# Editing an antibody Fv against the PIGMENT DEFECTIVE 338 S1 domain

The target is the S1 motif domain of the chloroplastic protein PIGMENT DEFECTIVE 338 from Arabidopsis thaliana.

Target sequence: GTLLEGTVVKILPYGAQVKLGDSSRSGLLHISNITRRRIGSVSDVLQVDESVKVLVVKSLFPDKISLSIA

Starting Fv, numbered sequentially along each chain: VH: EVQLVQSGAEVKKPGASVKVSCKASGYSLTDYRMHWVRQAPGQGLEWIGGINLYNDSIKYRQKFQGRVTMTADTSTSTVYMELSSLRSEDTAVYYCARDYRPNHDSGDQKREEVWGQGTLVTVSS VL: DVQVTQSPSSLSASVGDRVTITCRSSQSLLDADGKNMLSWYLHKPGKAPQLLIYEASNRASGVPDRFSGSGSGTDFTLTISSLQPEDFATYYCMQPRTATNTFGQGTKVEIK

Co-folded model of the target and the binder:
Amino acid sequence: GTLLEGTVVKILPYGAQVKLGDSSRSGLLHISNITRRRIGSVSDVLQVDESVKVLVVKSLFPDKISLSIA
Amino acid sequence: EVQLVQSGAEVKKPGASVKVSCKASGYSLTDYRMHWVRQAPGQGLEWIGGINLYNDSIKYRQKFQGRVTMTADTSTSTVYMELSSLRSEDTAVYYCARDYRPNHDSGDQKREEVWGQGTLVTVSS
Amino acid sequence: DVQVTQSPSSLSASVGDRVTITCRSSQSLLDADGKNMLSWYLHKPGKAPQLLIYEASNRASGVPDRFSGSGSGTDFTLTISSLQPEDFATYYCMQPRTATNTFGQGTKVEIK
């Protein structure tokens, strides 16, 4: 649950890869963590190079950083 | 229905600032991005910046970075664009425009772009 | 920033003519969702710009079917199948794929 500033690097069918701060770390902002409702396309709600405020959330995979919209 | 109504024309001297308002009705400001676009006389359309209130994202075109500030007041459903250190080349018609893409799913959202009527800003000595 | 460049800068045409305008992007505008993120606008002096085509080929609401868009990746085309008197205007392509949106320089369509 840490509030961070991220930059969208890549749009994926299931979410977005987000670079965290000025670090080399990135995480997955999954489509289900952008909004609680069904959306038609990730590209409607996020754009490449968009700055977003995110929270680090529990990951199902220990080597992955999972993110949510704050 | 959905409308964007902008503040009236402004005449400014070089070095001053201008703040243009864009009042939205018929939808919630958090559901769509808002953009500012201008056209100077004899020039093409120029994107200035955009604001997404859902995820607190603001982006400015690099040439305006440091001179432009976009803000919003959700209680009055109004977005503002302030341009400082005005020069004669900032003379233009300034438009607010609602992105056609809903930026989150909050119900029955239409894919519809909406523009304000434009605000003439004249910068002269 | 992603650059989009239109061709031609201007053209002269008669009512009834087929008009084609091209737009080339410095980067692919194809999204992971299979969408080509390129819009076309019509603009007349004294009026707000009007969205004609979004996502390369989708006609915006209320836009006549003589306007069509095509293309993918980096190369896009706006076609007006039979030019009408109200179509004399300046046309812009614009990419909204990245957070910084980018307009083309415009194509002025003039009466011959």

All structures and binding outcomes here are computed predictions, with no measurement behind them.

## Trial 1

Problem: Does light p.Arg97Tyr weaken binding?

Solution: No, it strengthens predicted binding, and the variant becomes the incumbent, the best design so far. In CDR-L3, arginine only grazes target Gln47 and Val48. Tyrosine rests against Val48, and their backbones form a hydrogen bond. An aromatic ring probably suits this nonpolar side chain better than a charged group does.

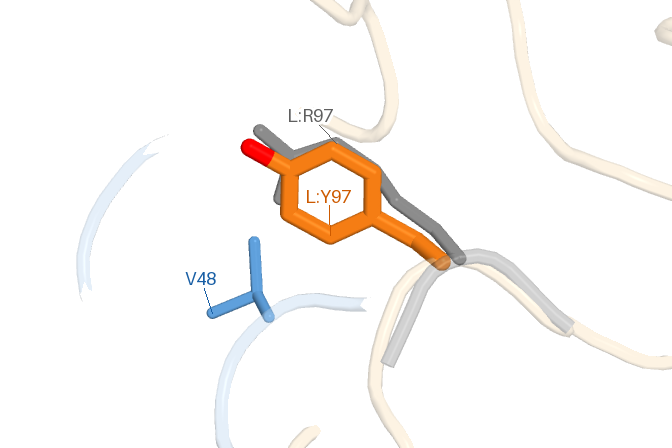
Light p.Arg97Tyr beside target Val48, with the old side chain gray, the new one orange and the target blue. Throughout, dashed lines are the polar contacts of just the one model drawn; only those that persist from model to model count as bonds in the text.

## Trial 2

Problem: Does heavy p.Asn55Leu favour or disfavour binding?

Solution: It favours binding in the model and joins the incumbent. This CDR-H2 position trades a hydrogen bond to target Glu50 for contact with target Val45, Leu46 and Ile69, a hydrophobic cluster that plausibly suits leucine. Nearby shifts may also matter: heavy Asp56 gains a salt bridge to target Lys53, while heavy Tyr54 loses its hydrogen bond to the backbone of target Ile34.

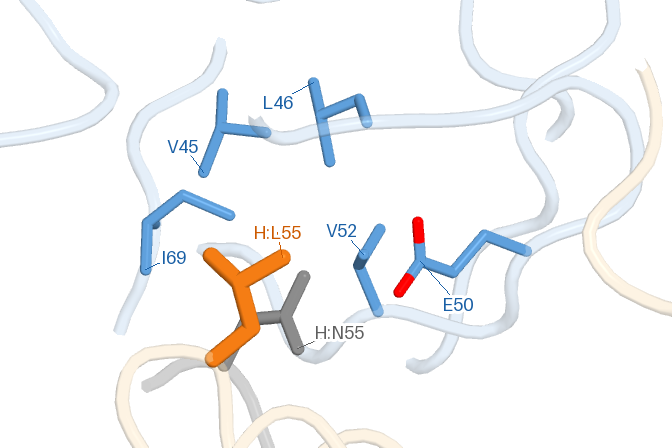
Heavy p.Asn55Leu with target Val45, Leu46, Glu50 and Ile69.

## Trial 3

Problem: What would you expect from light p.Ala32Ser?

Solution: Expect roughly unchanged binding, so the incumbent stays. Alanine in CDR-L1 touches target Leu12, whereas serine hydrogen-bonds to the backbone of target Ile11. The polar gain may simply offset the nonpolar loss.

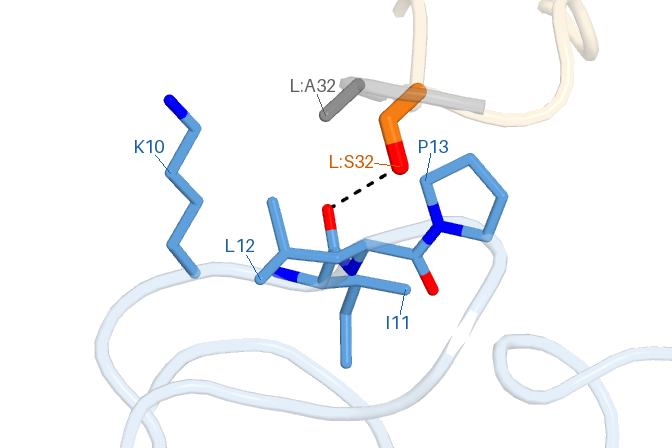
Light p.Ala32Ser near target Ile11 and Leu12.

## Trial 4

Problem: If we introduce heavy p.Leu55Trp, should the binder improve?

Solution: No, expect a decline, so the incumbent keeps leucine. Tryptophan still meets target Val45, Leu46 and Ile69, reaches Val52 and hydrogen-bonds to the Val45 backbone. Heavy Asn103, however, loses contact with target Val45. The contacts alone do not explain the decline, but the large ring may crowd a site that leucine fits.

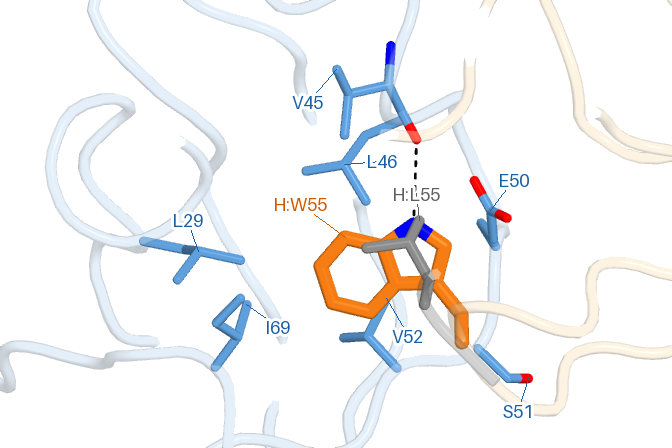
Heavy p.Leu55Trp among target Val45, Leu46, Val52 and Ile69.

## Trial 5

Problem: Does light p.Lys35Arg weaken binding?

Solution: No, predicted binding looks unaffected, and lysine stays. Both residues form a salt bridge from CDR-L1 to target Asp44, while a hydrogen bond moves from target Ser41 to Ser43. Either positive side chain seems to serve.

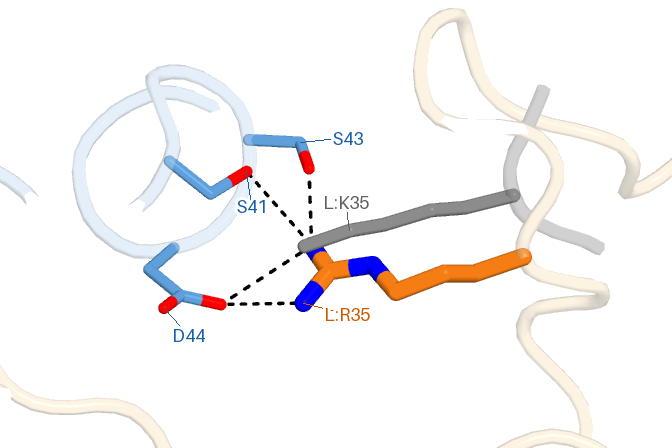
Light p.Lys35Arg with target Ser41, Ser43 and Asp44.

## Trial 6

Problem: Does heavy p.Asp105Tyr favour or disfavour binding?

Solution: It is predicted to do neither and is set aside. This CDR-H3 position keeps its backbone hydrogen bond with target Arg38, and tyrosine extends contact from target Ile39 to Arg38 and Gly40. The broader contact brings no evident benefit.

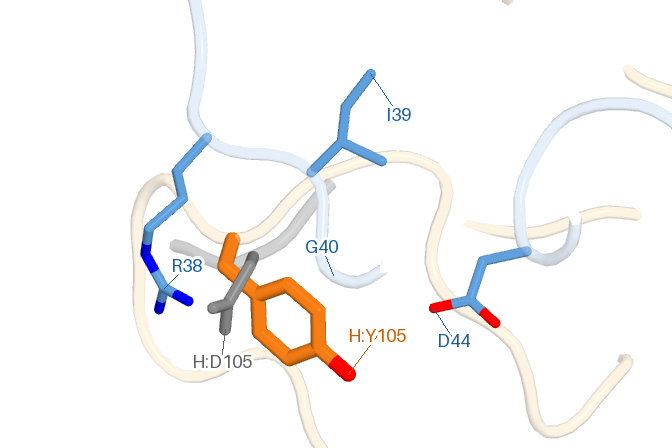
Heavy p.Asp105Tyr beside target Arg38, Ile39 and Gly40.

## Trial 7

Problem: What would you expect if the binder carried light p.Ala99Asn?

Solution: Expect about the same binding, so alanine stays. Both residues touch target Glu50 from CDR-L3 and bond backbone to backbone with target Val48. Asparagine adds a hydrogen bond to target Gln47, which may only repay the cost of shedding water.

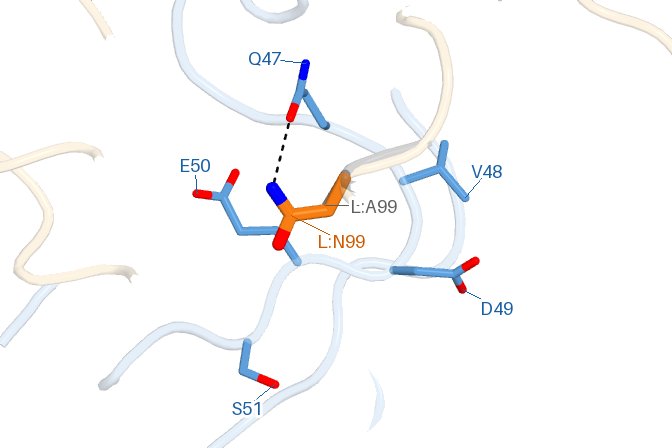
Light p.Ala99Asn with target Gln47, Val48 and Glu50.

## Trial 8

Problem: Should we expect light p.Tyr97Trp to improve the binder?

Solution: No, expect no meaningful change, and the incumbent keeps tyrosine. Tryptophan preserves both the packing and the backbone hydrogen bond with target Val48. Either ring apparently covers this small side chain well enough.

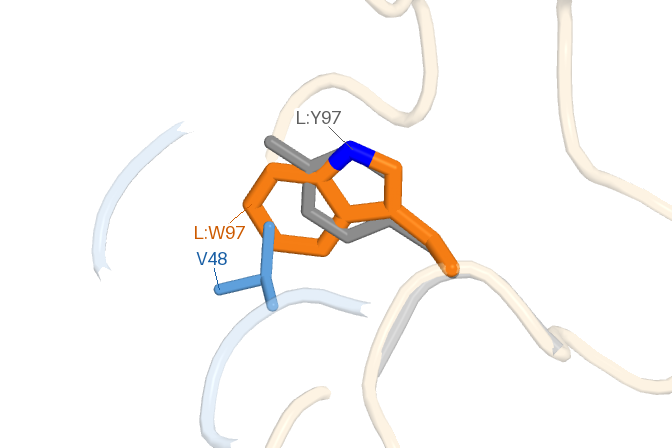
Light p.Tyr97Trp beside target Val48.

## Trial 9

Problem: Does heavy p.Ser106Leu weaken binding?

Solution: No, modelled binding looks unaffected, and serine stays. Serine in CDR-H3 only brushes target Arg37, and leucine finds no lasting contact. A hydrophobic side chain presumably offers little without a surface to cover.

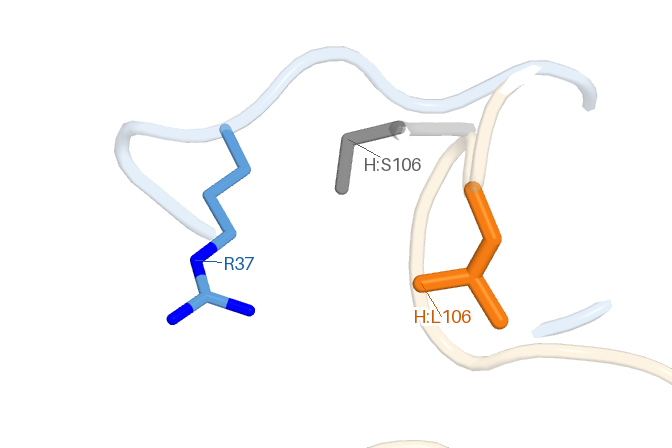
Heavy p.Ser106Leu with target Arg37.

## Trial 10

Problem: Does light p.Asp31Leu favour or disfavour binding?

Solution: It favours predicted binding and enters the incumbent. By this stage, aspartate in CDR-L1 scarcely reaches target Ser43, whereas leucine settles against target Ile11. Replacing a little-used charge with hydrophobic contact is the likely benefit. Among other shifts, heavy Tyr54 regains its bond to the backbone of target Ile34, and light Asp33 switches its hydrogen bond from target Ser41 to Ser43.

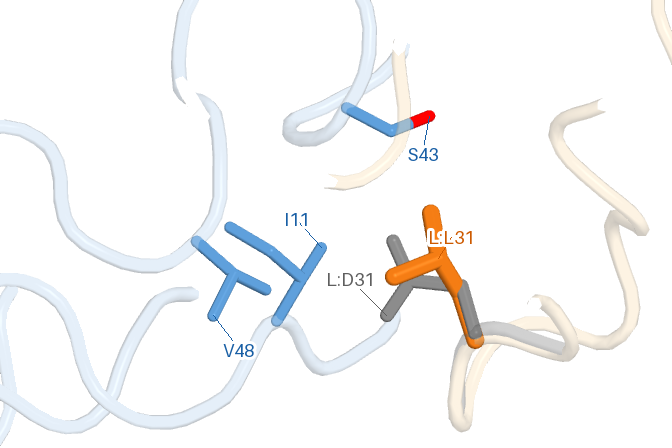
Light p.Asp31Leu with target Ile11, Ser43 and Val48.

## Trial 11

Problem: What would you expect from heavy p.Asn103Met?

Solution: Expect roughly unchanged binding, so the incumbent stands. Asparagine in CDR-H3 skims target Thr35, Ile39, Asp44 and Val45. Methionine sits more firmly against Val45, but heavy Leu55 loses contact with target Leu46, perhaps cancelling the gain.

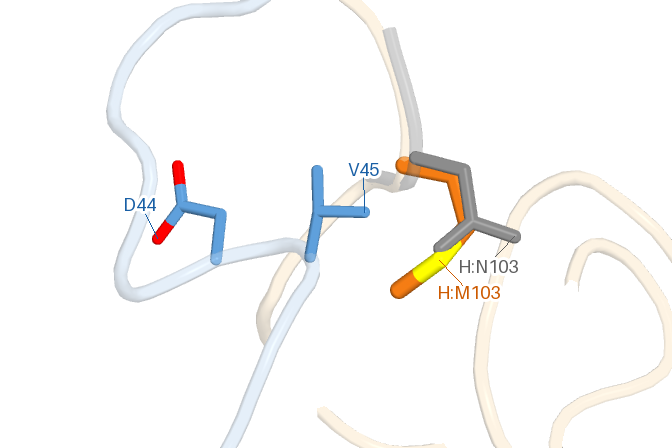
Heavy p.Asn103Met near target Asp44 and Val45.

## Trial 12

Problem: If we introduce heavy p.Asn103Trp, should the binder improve?

Solution: No, expect no real change, and asparagine stays. Tryptophan lies against target Thr35, Arg37 and Val45, but heavy Tyr54 lets go of target Thr35, and heavy Leu55 of target Val45. Like methionine, it seems to compete with its neighbours.

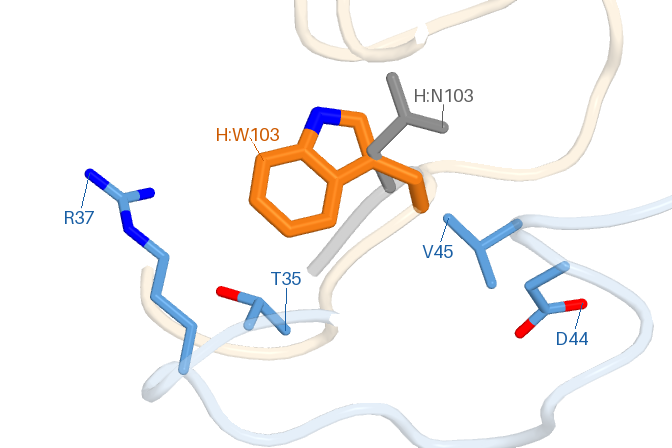
Heavy p.Asn103Trp with target Thr35, Arg37 and Val45.

## Trial 13

Problem: Does light p.Asp33Gln weaken binding?

Solution: No, computed binding holds steady, and aspartate stays. This CDR-L1 position still touches target Pro13, while its hydrogen bond moves from target Ser43 to Ser41. Light Lys35 loses its salt bridge to target Asp44, and the contacts do not explain why that is tolerated.

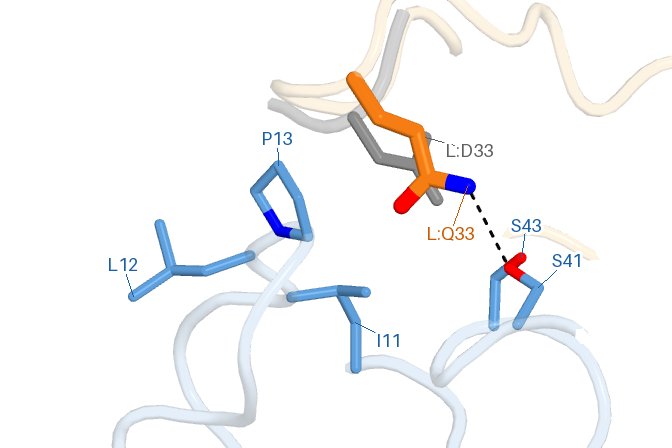
Light p.Asp33Gln near target Pro13, Ser41 and Ser43.

## Trial 14

Problem: Does light p.Ala99Ser favour or disfavour binding?

Solution: It does neither in the model and is not kept. Serine retains alanine's contacts with target Val48 and Glu50 and adds a hydrogen bond to the backbone of target Asp49. As with asparagine, the shared backbone bond to Val48 may matter more than an added polar group.

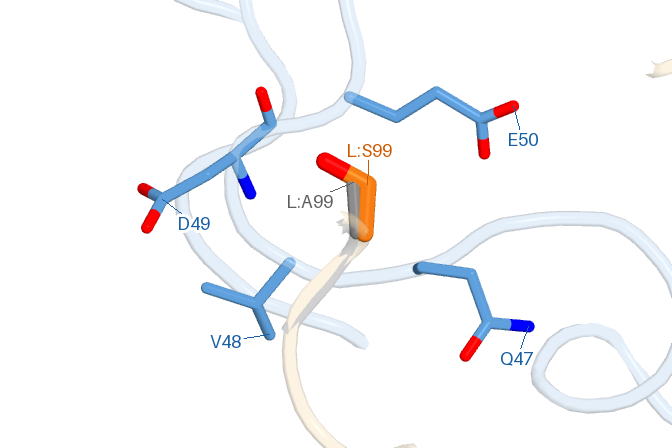
Light p.Ala99Ser with target Val48, Asp49 and Glu50.

## Trial 15

Problem: What would you expect if the binder carried heavy p.Asp105Lys?

Solution: Expect similar binding, so the incumbent remains. Lysine touches target Arg38 and Gly40 in place of Ile39, bringing its positive charge near that of Arg38. The backbone bond with Arg38 survives with aspartate, tyrosine and lysine alike, which may explain the tolerance.

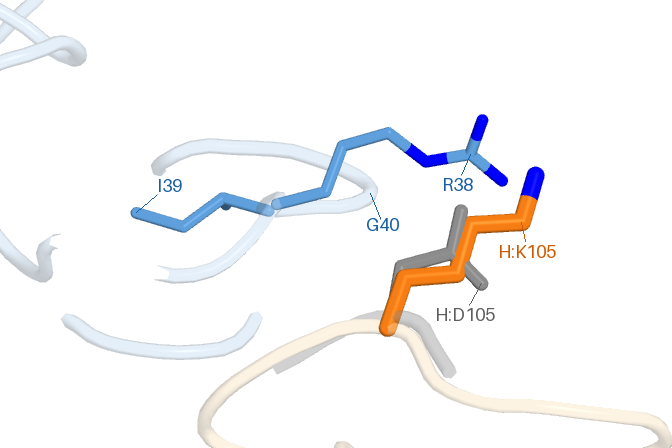
Heavy p.Asp105Lys beside target Arg38, Ile39 and Gly40.

## Trial 16

Problem: Should we expect light p.Ala32Glu to improve the binder?

Solution: No, expect no meaningful change, and alanine stays. Glutamate keeps the contact with target Leu12 and reaches target Lys10. The opposite charges form no salt bridge in the model, which may be why nothing is gained.

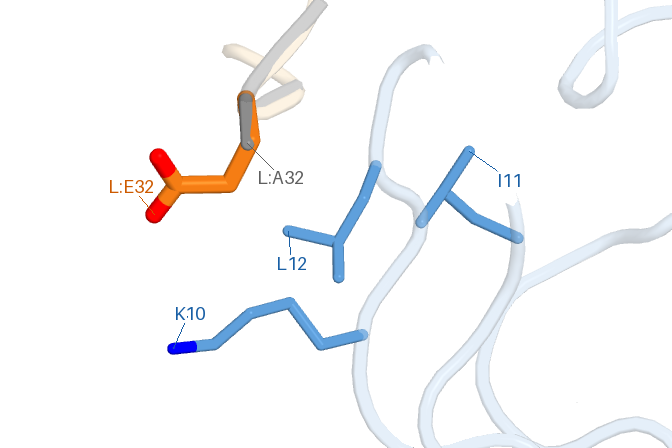
Light p.Ala32Glu near target Lys10 and Leu12.

## Trial 17

Problem: Does heavy p.Arg101Lys weaken binding?

Solution: No, predicted binding looks unaffected, and arginine stays. Either long, positive side chain leans from CDR-H3 onto target Asp44. A new hydrogen bond from light Asn101 to target Gln47 makes no apparent difference.

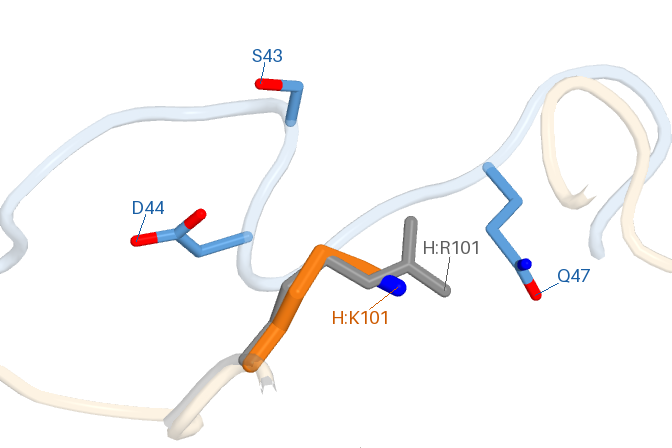
Heavy p.Arg101Lys with target Ser43, Asp44 and Gln47.

## What the target wants

The best design carries heavy p.Asn55Leu + light p.Asp31Leu + light p.Arg97Tyr. It is predicted to bind far better than the start, with a confidently modelled interface.

Final sequence: VH: EVQLVQSGAEVKKPGASVKVSCKASGYSLTDYRMHWVRQAPGQGLEWIGGINLYLDSIKYRQKFQGRVTMTADTSTSTVYMELSSLRSEDTAVYYCARDYRPNHDSGDQKREEVWGQGTLVTVSS VL: DVQVTQSPSSLSASVGDRVTITCRSSQSLLLADGKNMLSWYLHKPGKAPQLLIYEASNRASGVPDRFSGSGSGTDFTLTISSLQPEDFATYYCMQPYTATNTFGQGTKVEIK

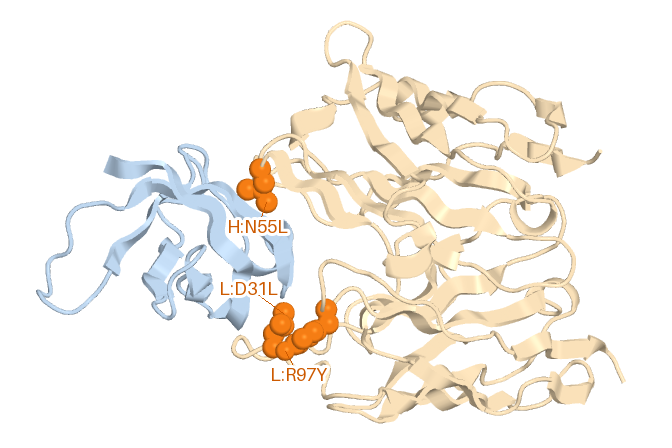
The final complex, with the target pale blue, the binder pale orange and side chains that differ from the start as orange spheres.

The predictions favour well-fitted hydrophobic side chains facing the target's nonpolar patches: leucine at heavy 55 for target Val45, Leu46 and Ile69, leucine at light 31 for target Ile11, and tyrosine or tryptophan at light 97 for target Val48.

A polar network surrounds these patches. Salt bridges join heavy Arg33 to target Glu50, heavy Asp56 to target Lys53, and heavy Arg111 and light Lys35 to target Asp44. Keeping these charges is reasonable, although the heavy ones go untested and the light Lys35 bridge is lost in one variant without predicted cost. Heavy 105 and light 99 bond through their backbones and accept every side chain tried.

The predictions argue against tryptophan's bulk at heavy 55. They also give no reward for enlarging heavy 103, adding polar groups at light 32 or 99, or placing leucine at heavy 106, where it has no partner.